Changes to a helical minibinder against an AcrR-family regulator

The starting design was a 63-residue minibinder with two helices, the first lying across the target and the second touching it more sparingly. The target was a DNA-binding transcriptional regulator of the AcrR family from Nocardioidaceae, possibly a single domain of it.

Target sequence: MATRDSTRTRLLDAVDEVVFAGGDTHAPVDVILDRAGVSPATLYRAYGSKDDLVAAALDRRHAEWLEVWEAAVAAASTDRDRLLAVFDAIDTFRRRSTSARWCAFLGTAAGHVEPTPVLAAAVRHETETLGARLLELAEPVVGPAAPVVVEALVLLYSGELAMRLRPDAPGADRPRTRDLAGVVLDHADLLDA

Starting design: SKNEELDRFYDDAFREFLVKEAAYLELIEAAGGNDEELIAEYERWEAEYFERLEKSIEEFKRQ

Here is the predicted structure of the unmutated complex.
Amino acid sequence: MATRDSTRTRLLDAVDEVVFAGGDTHAPVDVILDRAGVSPATLYRAYGSKDDLVAAALDRRHAEWLEVWEAAVAAASTDRDRLLAVFDAIDTFRRRSTSARWCAFLGTAAGHVEPTPVLAAAVRHETETLGARLLELAEPVVGPAAPVVVEALVLLYSGELAMRLRPDAPGADRPRTRDLAGVVLDHADLLDA
Amino acid sequence: SKNEELDRFYDDAFREFLVKEAAYLELIEAAGGNDEELIAEYERWEAEYFERLEKSIEEFKRQ
Repeated sequence: MATRDSTRTRLLDAVDEVVFAGGDTHAPVDVILDRAGVSPATLYRAYGSKDDLVAAALDRRHAEWLEVWEAAVAAASTDRDRLLAVFDAIDTFRRRSTSARWCAFLGTAAGHVEPTPVLAAAVRHETETLGARLLELAEPVVGPAAPVVVEALVLLYSGELAMRLRPDAPGADRPRTRDLAGVVLDHADLLDA
Repeated sequence: SKNEELDRFYDDAFREFLVKEAAYLELIEAAGGNDEELIAEYERWEAEYFERLEKSIEEFKRQ
């Protein structure tokens, strides 16, 4: 019999390919089923709804991102470079074979004015994890300015991903977001009110 | 949107399907798992359900 793991993997990969890489945020469930080669009954036994499946795909992608980000943090030698490692991790994660069109989480949020609780929870979890981890990394670098510095870094992080939608912009193939983050760190006292 | 309506249609139909499937599977288990007539009834119901569902989906898409 087909294993539940292989069926779940095919469904999650289909979401990655159609929704995140393809950018079809509202792809109907039958498109996802066709791509996965899975029957509707099999999907609904595994996940219970299309949005449960999409949320599970977001969760898997978030775990993969965190693995890449934490590896970049571990490879750095200074507290400053550990904090800036998030920008190195973006480049590393992008070279994966199933690269999202821009940001899977922001794309989901932008595509759903009133998301279901499960989709909203997946997006919220990624947002909270990003902010909380950056805060931990920022504290030894900028001390009391860490919260306001993290706000700026989240803007730069989000902006780098969004600029993928502007491939003709000057410098689109070589983002300078890490350099801009460095300027923010060097002038953190100007942000701290 | 029409895609969101189609997705709700699938979600609702398969929620109903899973409830009925569970009821059949409970009956089959209670009978010892070898009641050939009950298993055949379940399989006919499943086939008829999917046939009706496929037709309803095609009609929904043509709207």

On the binder's first helix, N3 and D7 sat by the target loop containing H26 and P28. Y10, D11, F14 and L18 gathered around the target's Y44, and E21 formed a salt bridge with its R45. From the second helix, F50 rested on target A41 and K61 paired with target D30.

All structures and binding effects described here were predicted by computation, not measured. Each step altered the best design so far, called the template, and was compared with it. Changes always refer to binder residues.

Step 1. The predicted verdict on F14A was reduced binding. F14, in the first helix, had packed against the target's P40, A41 and Y44. The variant could not be placed reliably on the target, so its contacts were unknown. Alanine lacks the ring that covered this largely nonpolar patch, which probably explained the loss. The template was kept.

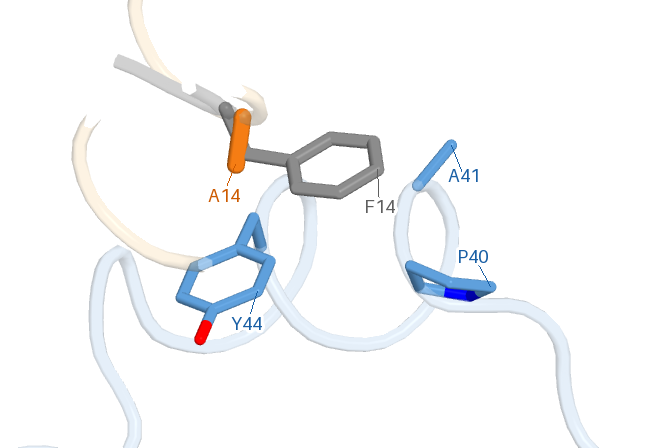
F14A beside target P40, A41 and Y44, with the old side chain in gray, the new one in orange and target residues in blue. The close-ups each come from a single predicted structure, whose polar contacts are dashed; the text follows the consensus of the predictions, so the two can differ.

Step 2. The D7F variant, modelled with the target, appeared to be a far weaker binder and was discarded. D7 had lain against target P28 and K50, forming a salt bridge with K50 and a hydrogen bond to the backbone of V29. No dependable complex emerged for the variant. Phenylalanine can make neither polar interaction, and its bulk may have fitted poorly where a short side chain had sat.

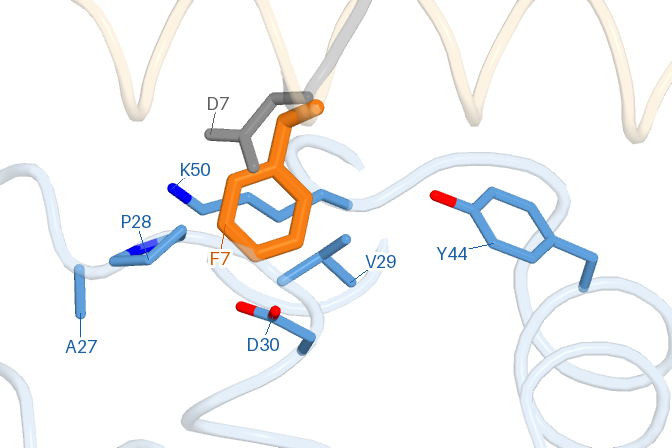
D7F laid onto the earlier design's pose, with target A27, P28, V29, D30, Y44 and K50.

Step 3. Against the template, L53I won on predicted affinity. Neither leucine nor isoleucine at this second-helix position made lasting contact with the target, so the contacts did not explain the gain. An effect on packing within the binder was one possibility. The variant became the template.

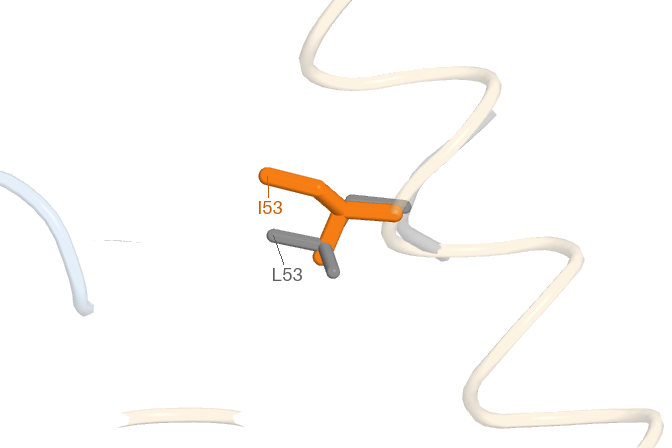
L53I, with no target residue near enough to be drawn.

Step 4. For Y10V, F14I and L18W together, computed binding was far weaker than the template's. Y10 had covered target V29, D30, P40 and Y44, F14 the adjoining patch, and L18 the side chains of Y44 and R45. The variant's position on the target was uncertain. All the replacements were hydrophobic, which suggested that shape also mattered along this face, although no single change could be blamed. None was retained.

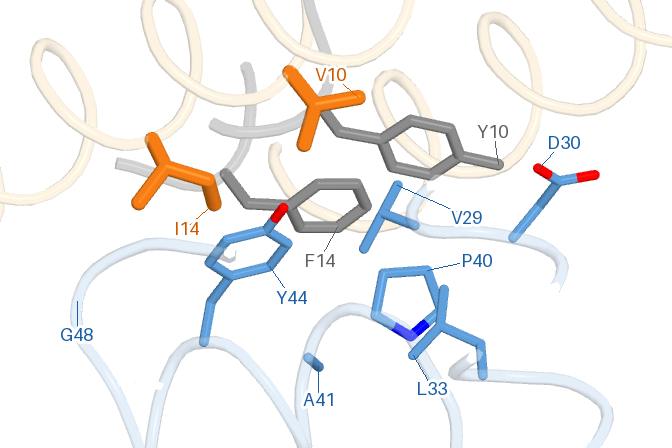
Y10V and F14I among target V29, D30, L33, P40, A41, Y44 and G48.

Step 5. The verdict on L18A was a large drop in predicted binding, and the template stood. L18 had rested on target Y44 and R45, whereas the variant had no well-defined bound position. Leucine can pack against both a tyrosine ring and the aliphatic stem of arginine, and alanine was probably too short to do so.

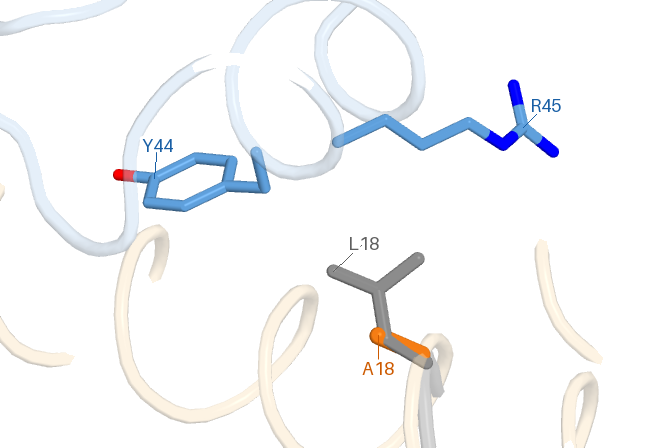
L18A laid onto the earlier design's pose, next to target Y44 and R45.

Step 6. Modelled in complex, the variant carrying E4L, Y10H and D11H seemed a much weaker binder. E4 had only grazed target H26. D11, however, had hydrogen-bonded to target Y44 and the backbone of K50 while packing against Y44 and S49. No trustworthy arrangement was found for the variant. Histidine may have reproduced neither the reach of Y10 nor the compact hydrogen bonding of D11, but the effects were not separable. The changes were dropped.

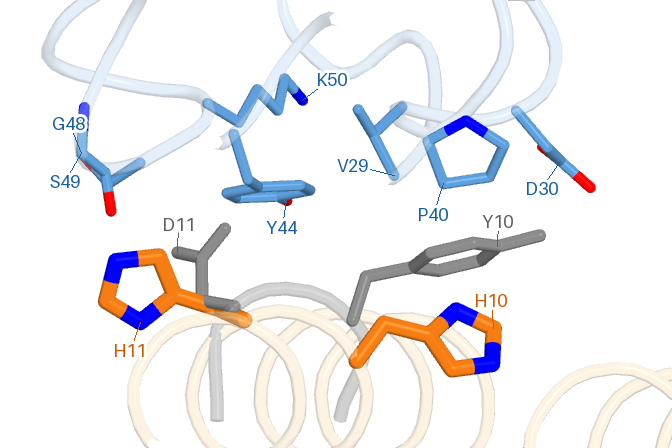
Y10H and D11H laid onto the earlier design's pose, with target V29, D30, P40, Y44, G48, S49 and K50.

Step 7. The combination of L6Y, F17M and L18I lost to the template on predicted affinity. L6 had brushed target P28 and D30, and Y6 packed on P28. F17 had skimmed target A41 and R45, and M17 packed on both and on Y44. I18, though, met target G48 in place of Y44 and R45. Binder D7 also lost its packing on P28, and D11 its hydrogen bond to the K50 backbone. The new peripheral contacts apparently did not compensate for the central ones lost, and the template was retained.

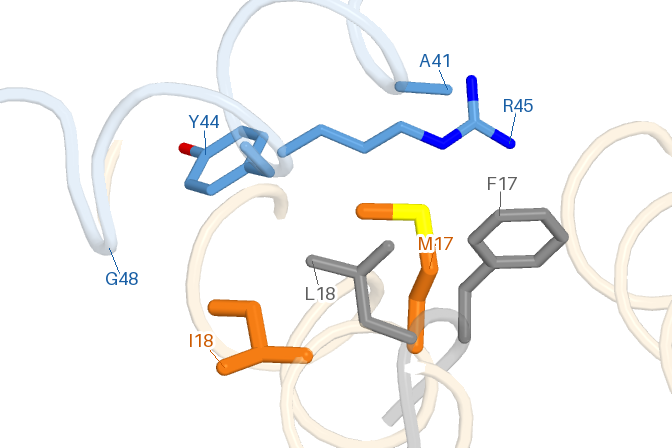
F17M and L18I with target A41, Y44, R45 and G48.

Step 8. For L27R, computed binding was about on par with the template's. Position 27, in the first helix, had no persistent target contact as either leucine or arginine, consistent with a charge being tolerated away from the interface. The change was not carried forward.

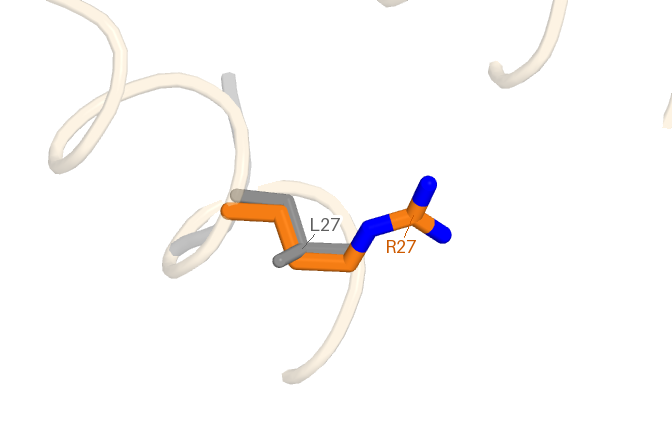
L27R, too distant from the target for any of its residues to be drawn.

Step 9. The predicted verdict on N3T, D7E and F50Y was sharply reduced binding. N3 had hydrogen-bonded to the backbone of target H26 and packed on P28, D7 had engaged target V29 and K50, and F50 had lain on target A41. The variant could not be positioned with confidence. Glutamate kept the charge at position 7, but its extra length may have spoiled the hydrogen-bond geometry. Threonine's shorter reach or tyrosine's added hydroxyl could equally have contributed. The template stayed.

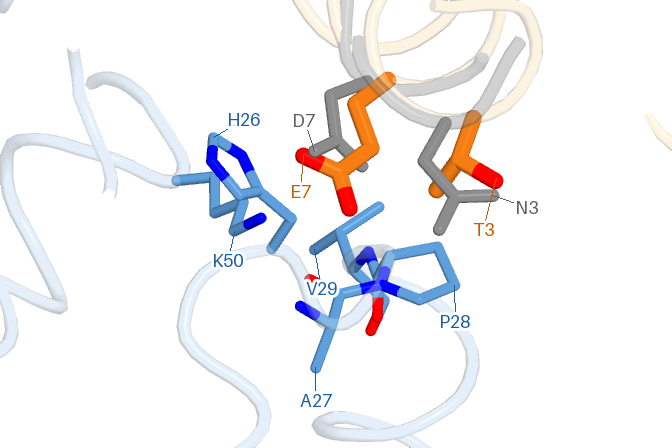
D7E and N3T laid onto the earlier design's pose, with target H26, A27, P28, V29 and K50.

Step 10. The variant with F9L, E41A and F50L, modelled with the target, appeared to be a far stronger binder. Binder positions 9 and 41 had no stable target contact before or after, and L50 packed on target A41 just as F50 had. The contacts therefore offered no clear explanation. Leucine might have fitted that spot more easily, or the helices might have packed together better, but no change could be credited alone. All three entered the template.

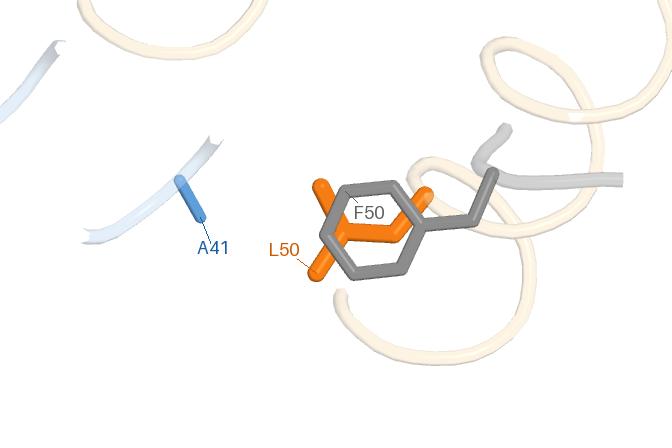
F50L beside target A41.

Step 11. Against this template, L50N lost on predicted affinity. L50 had packed on target A41, whereas N50 made only glancing contact. A polar amide was probably a poorer partner for the alanine methyl group than a hydrophobic side chain. Leucine was kept.

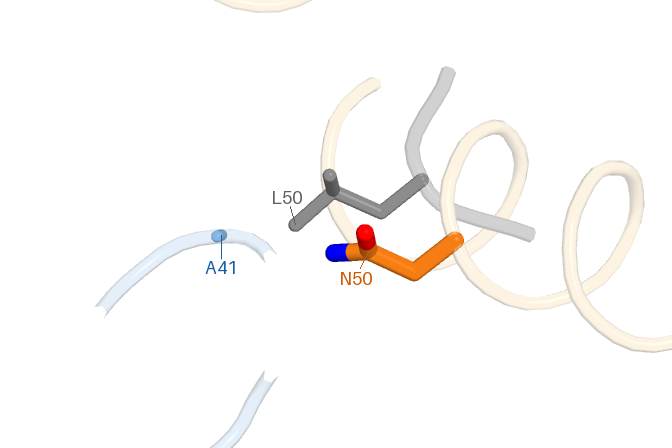
L50N beside target A41.

Step 12. With D11I, E21D and K61N, computed binding fell far below the template's. I11 still packed on target S49 but lost the contacts with Y44 and the K50 backbone, including the hydrogen bonds. D21 preserved the salt bridge to target R45, while N61 gave up the one to target D30 and scarcely reached it. Elsewhere, binder Y10 gained a hydrogen bond to D30 and F17 packed on R45, but D7 lost its packing on P28. The missing polar interactions at positions 11 and 61 were plausible causes, though neither was tested alone. The variant was set aside.

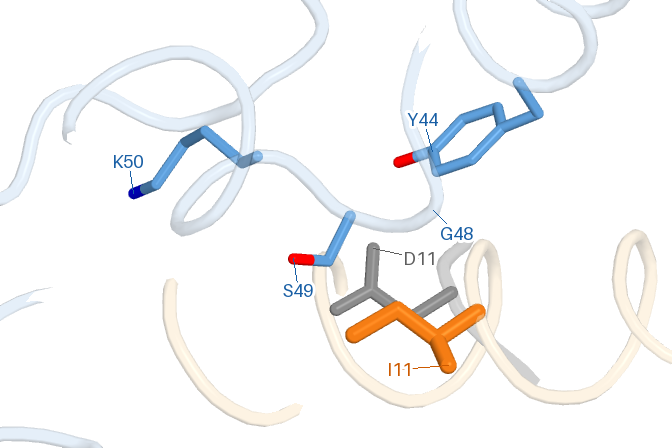
D11I with target Y44, G48, S49 and K50.

Step 13. The verdict on F14Q, F17Q and L18F was much poorer predicted binding. F14 and L18 had flanked target Y44, with F17 lightly touching A41 and R45. The variant had no reliable placement. The glutamines made a hydrophobic face more polar, and a rigid ring at position 18 may not have fitted where leucine had. None of the changes was adopted.

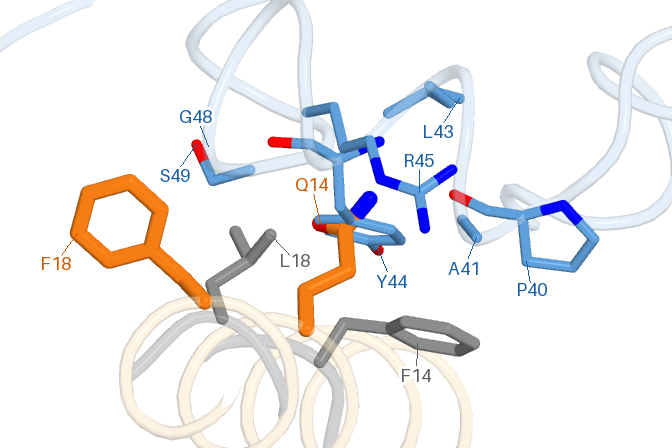
F14Q and L18F laid onto the earlier design's pose, with target P40, A41, L43, Y44, R45, G48 and S49.

Step 14. In the modelled complex, the variant with F14M, L18M and E46Y seemed a far weaker binder, and its position on the target shifted. M14 left target P40 and A41 and packed on L43, Y44, Y47, G48 and S49. M18 left Y44 and R45 and only brushed G48. In the second helix, E46 had formed a salt bridge with target R45, and Y46 merely packed against it. Binder Y10 gained a hydrogen bond to D30, A13 met Y44 and F17 met R45, but Y10 lost P40 and D11 lost its hydrogen bond and packing with Y44. The flexible methionines may have held the original alignment less well, and the lost salt bridge may have added to the cost. The template remained.

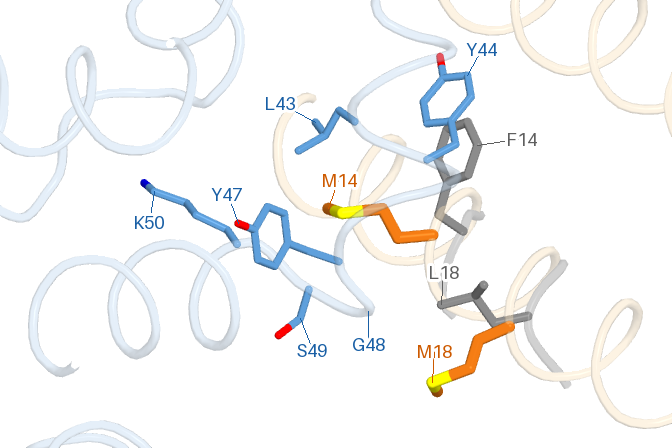
F14M and L18M, with the old binder laid onto the new pose, among target L43, Y44, Y47, G48, S49 and K50.

Step 15. Y10Q lost heavily to the template on predicted affinity and was not kept. Q10 packed on target V29 and hydrogen-bonded to D30, but lacked the tyrosine's packing against P40 and Y44. Binder D7 again lost its contact with P28. The result suggested that broad coverage by the ring was worth more here than an added hydrogen bond.

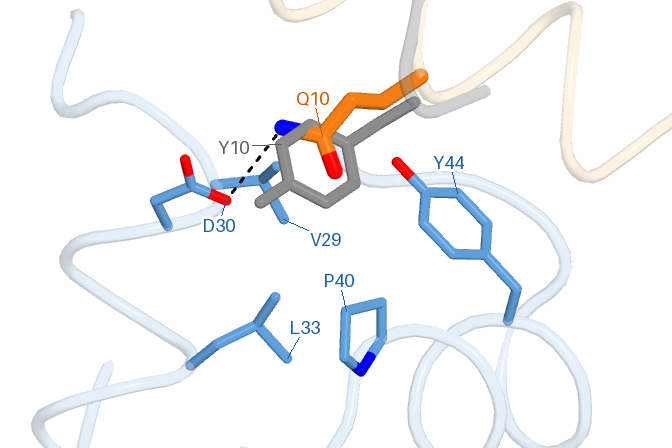
Y10Q with target V29, D30, L33, P40 and Y44.

The best design overall came from step 10 and carried F9L, E41A, F50L and L53I. It was predicted to bind far better than the starting design, with a confidently modelled interface.

Final design: SKNEELDRLYDDAFREFLVKEAAYLELIEAAGGNDEELIAAYERWEAEYLERIEKSIEEFKRQ

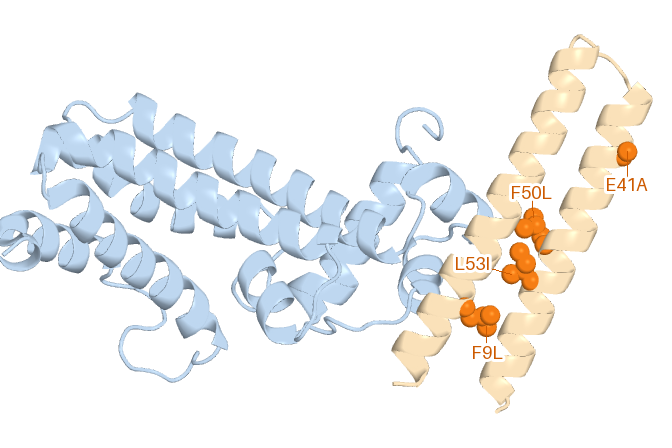
The whole final complex, with the target in pale blue, the binder in pale orange and side chains that differ from the start as orange spheres.

For this target, the predictions favored a hydrophobic row on the binder's first helix: an aromatic Y10 spanning target V29, D30, P40 and Y44, an aromatic F14 over P40, A41 and Y44, and L18 against Y44 and R45. Beside it they favored short acidic side chains, with D7 engaging target K50 and the V29 backbone, and D11 engaging Y44 and the K50 backbone. Binder position 50 did better with leucine than with asparagine against target A41. At the edges, the best design had N3 on target P28, E21 and E46 paired with target R45, and K61 paired with target D30. The evidence for these edge positions and for D11 came only from combined changes.

The predictions argued against shrinking the side chains at positions 14 and 18, replacing the ring at position 10 with a polar chain, or putting a bulky hydrophobe at position 7. Combinations that swapped other hydrophobes into the row also fared worse, even when they added contacts. The designs predicted to improve left the first helix's contact residues in place and altered only position 50 and residues away from the interface.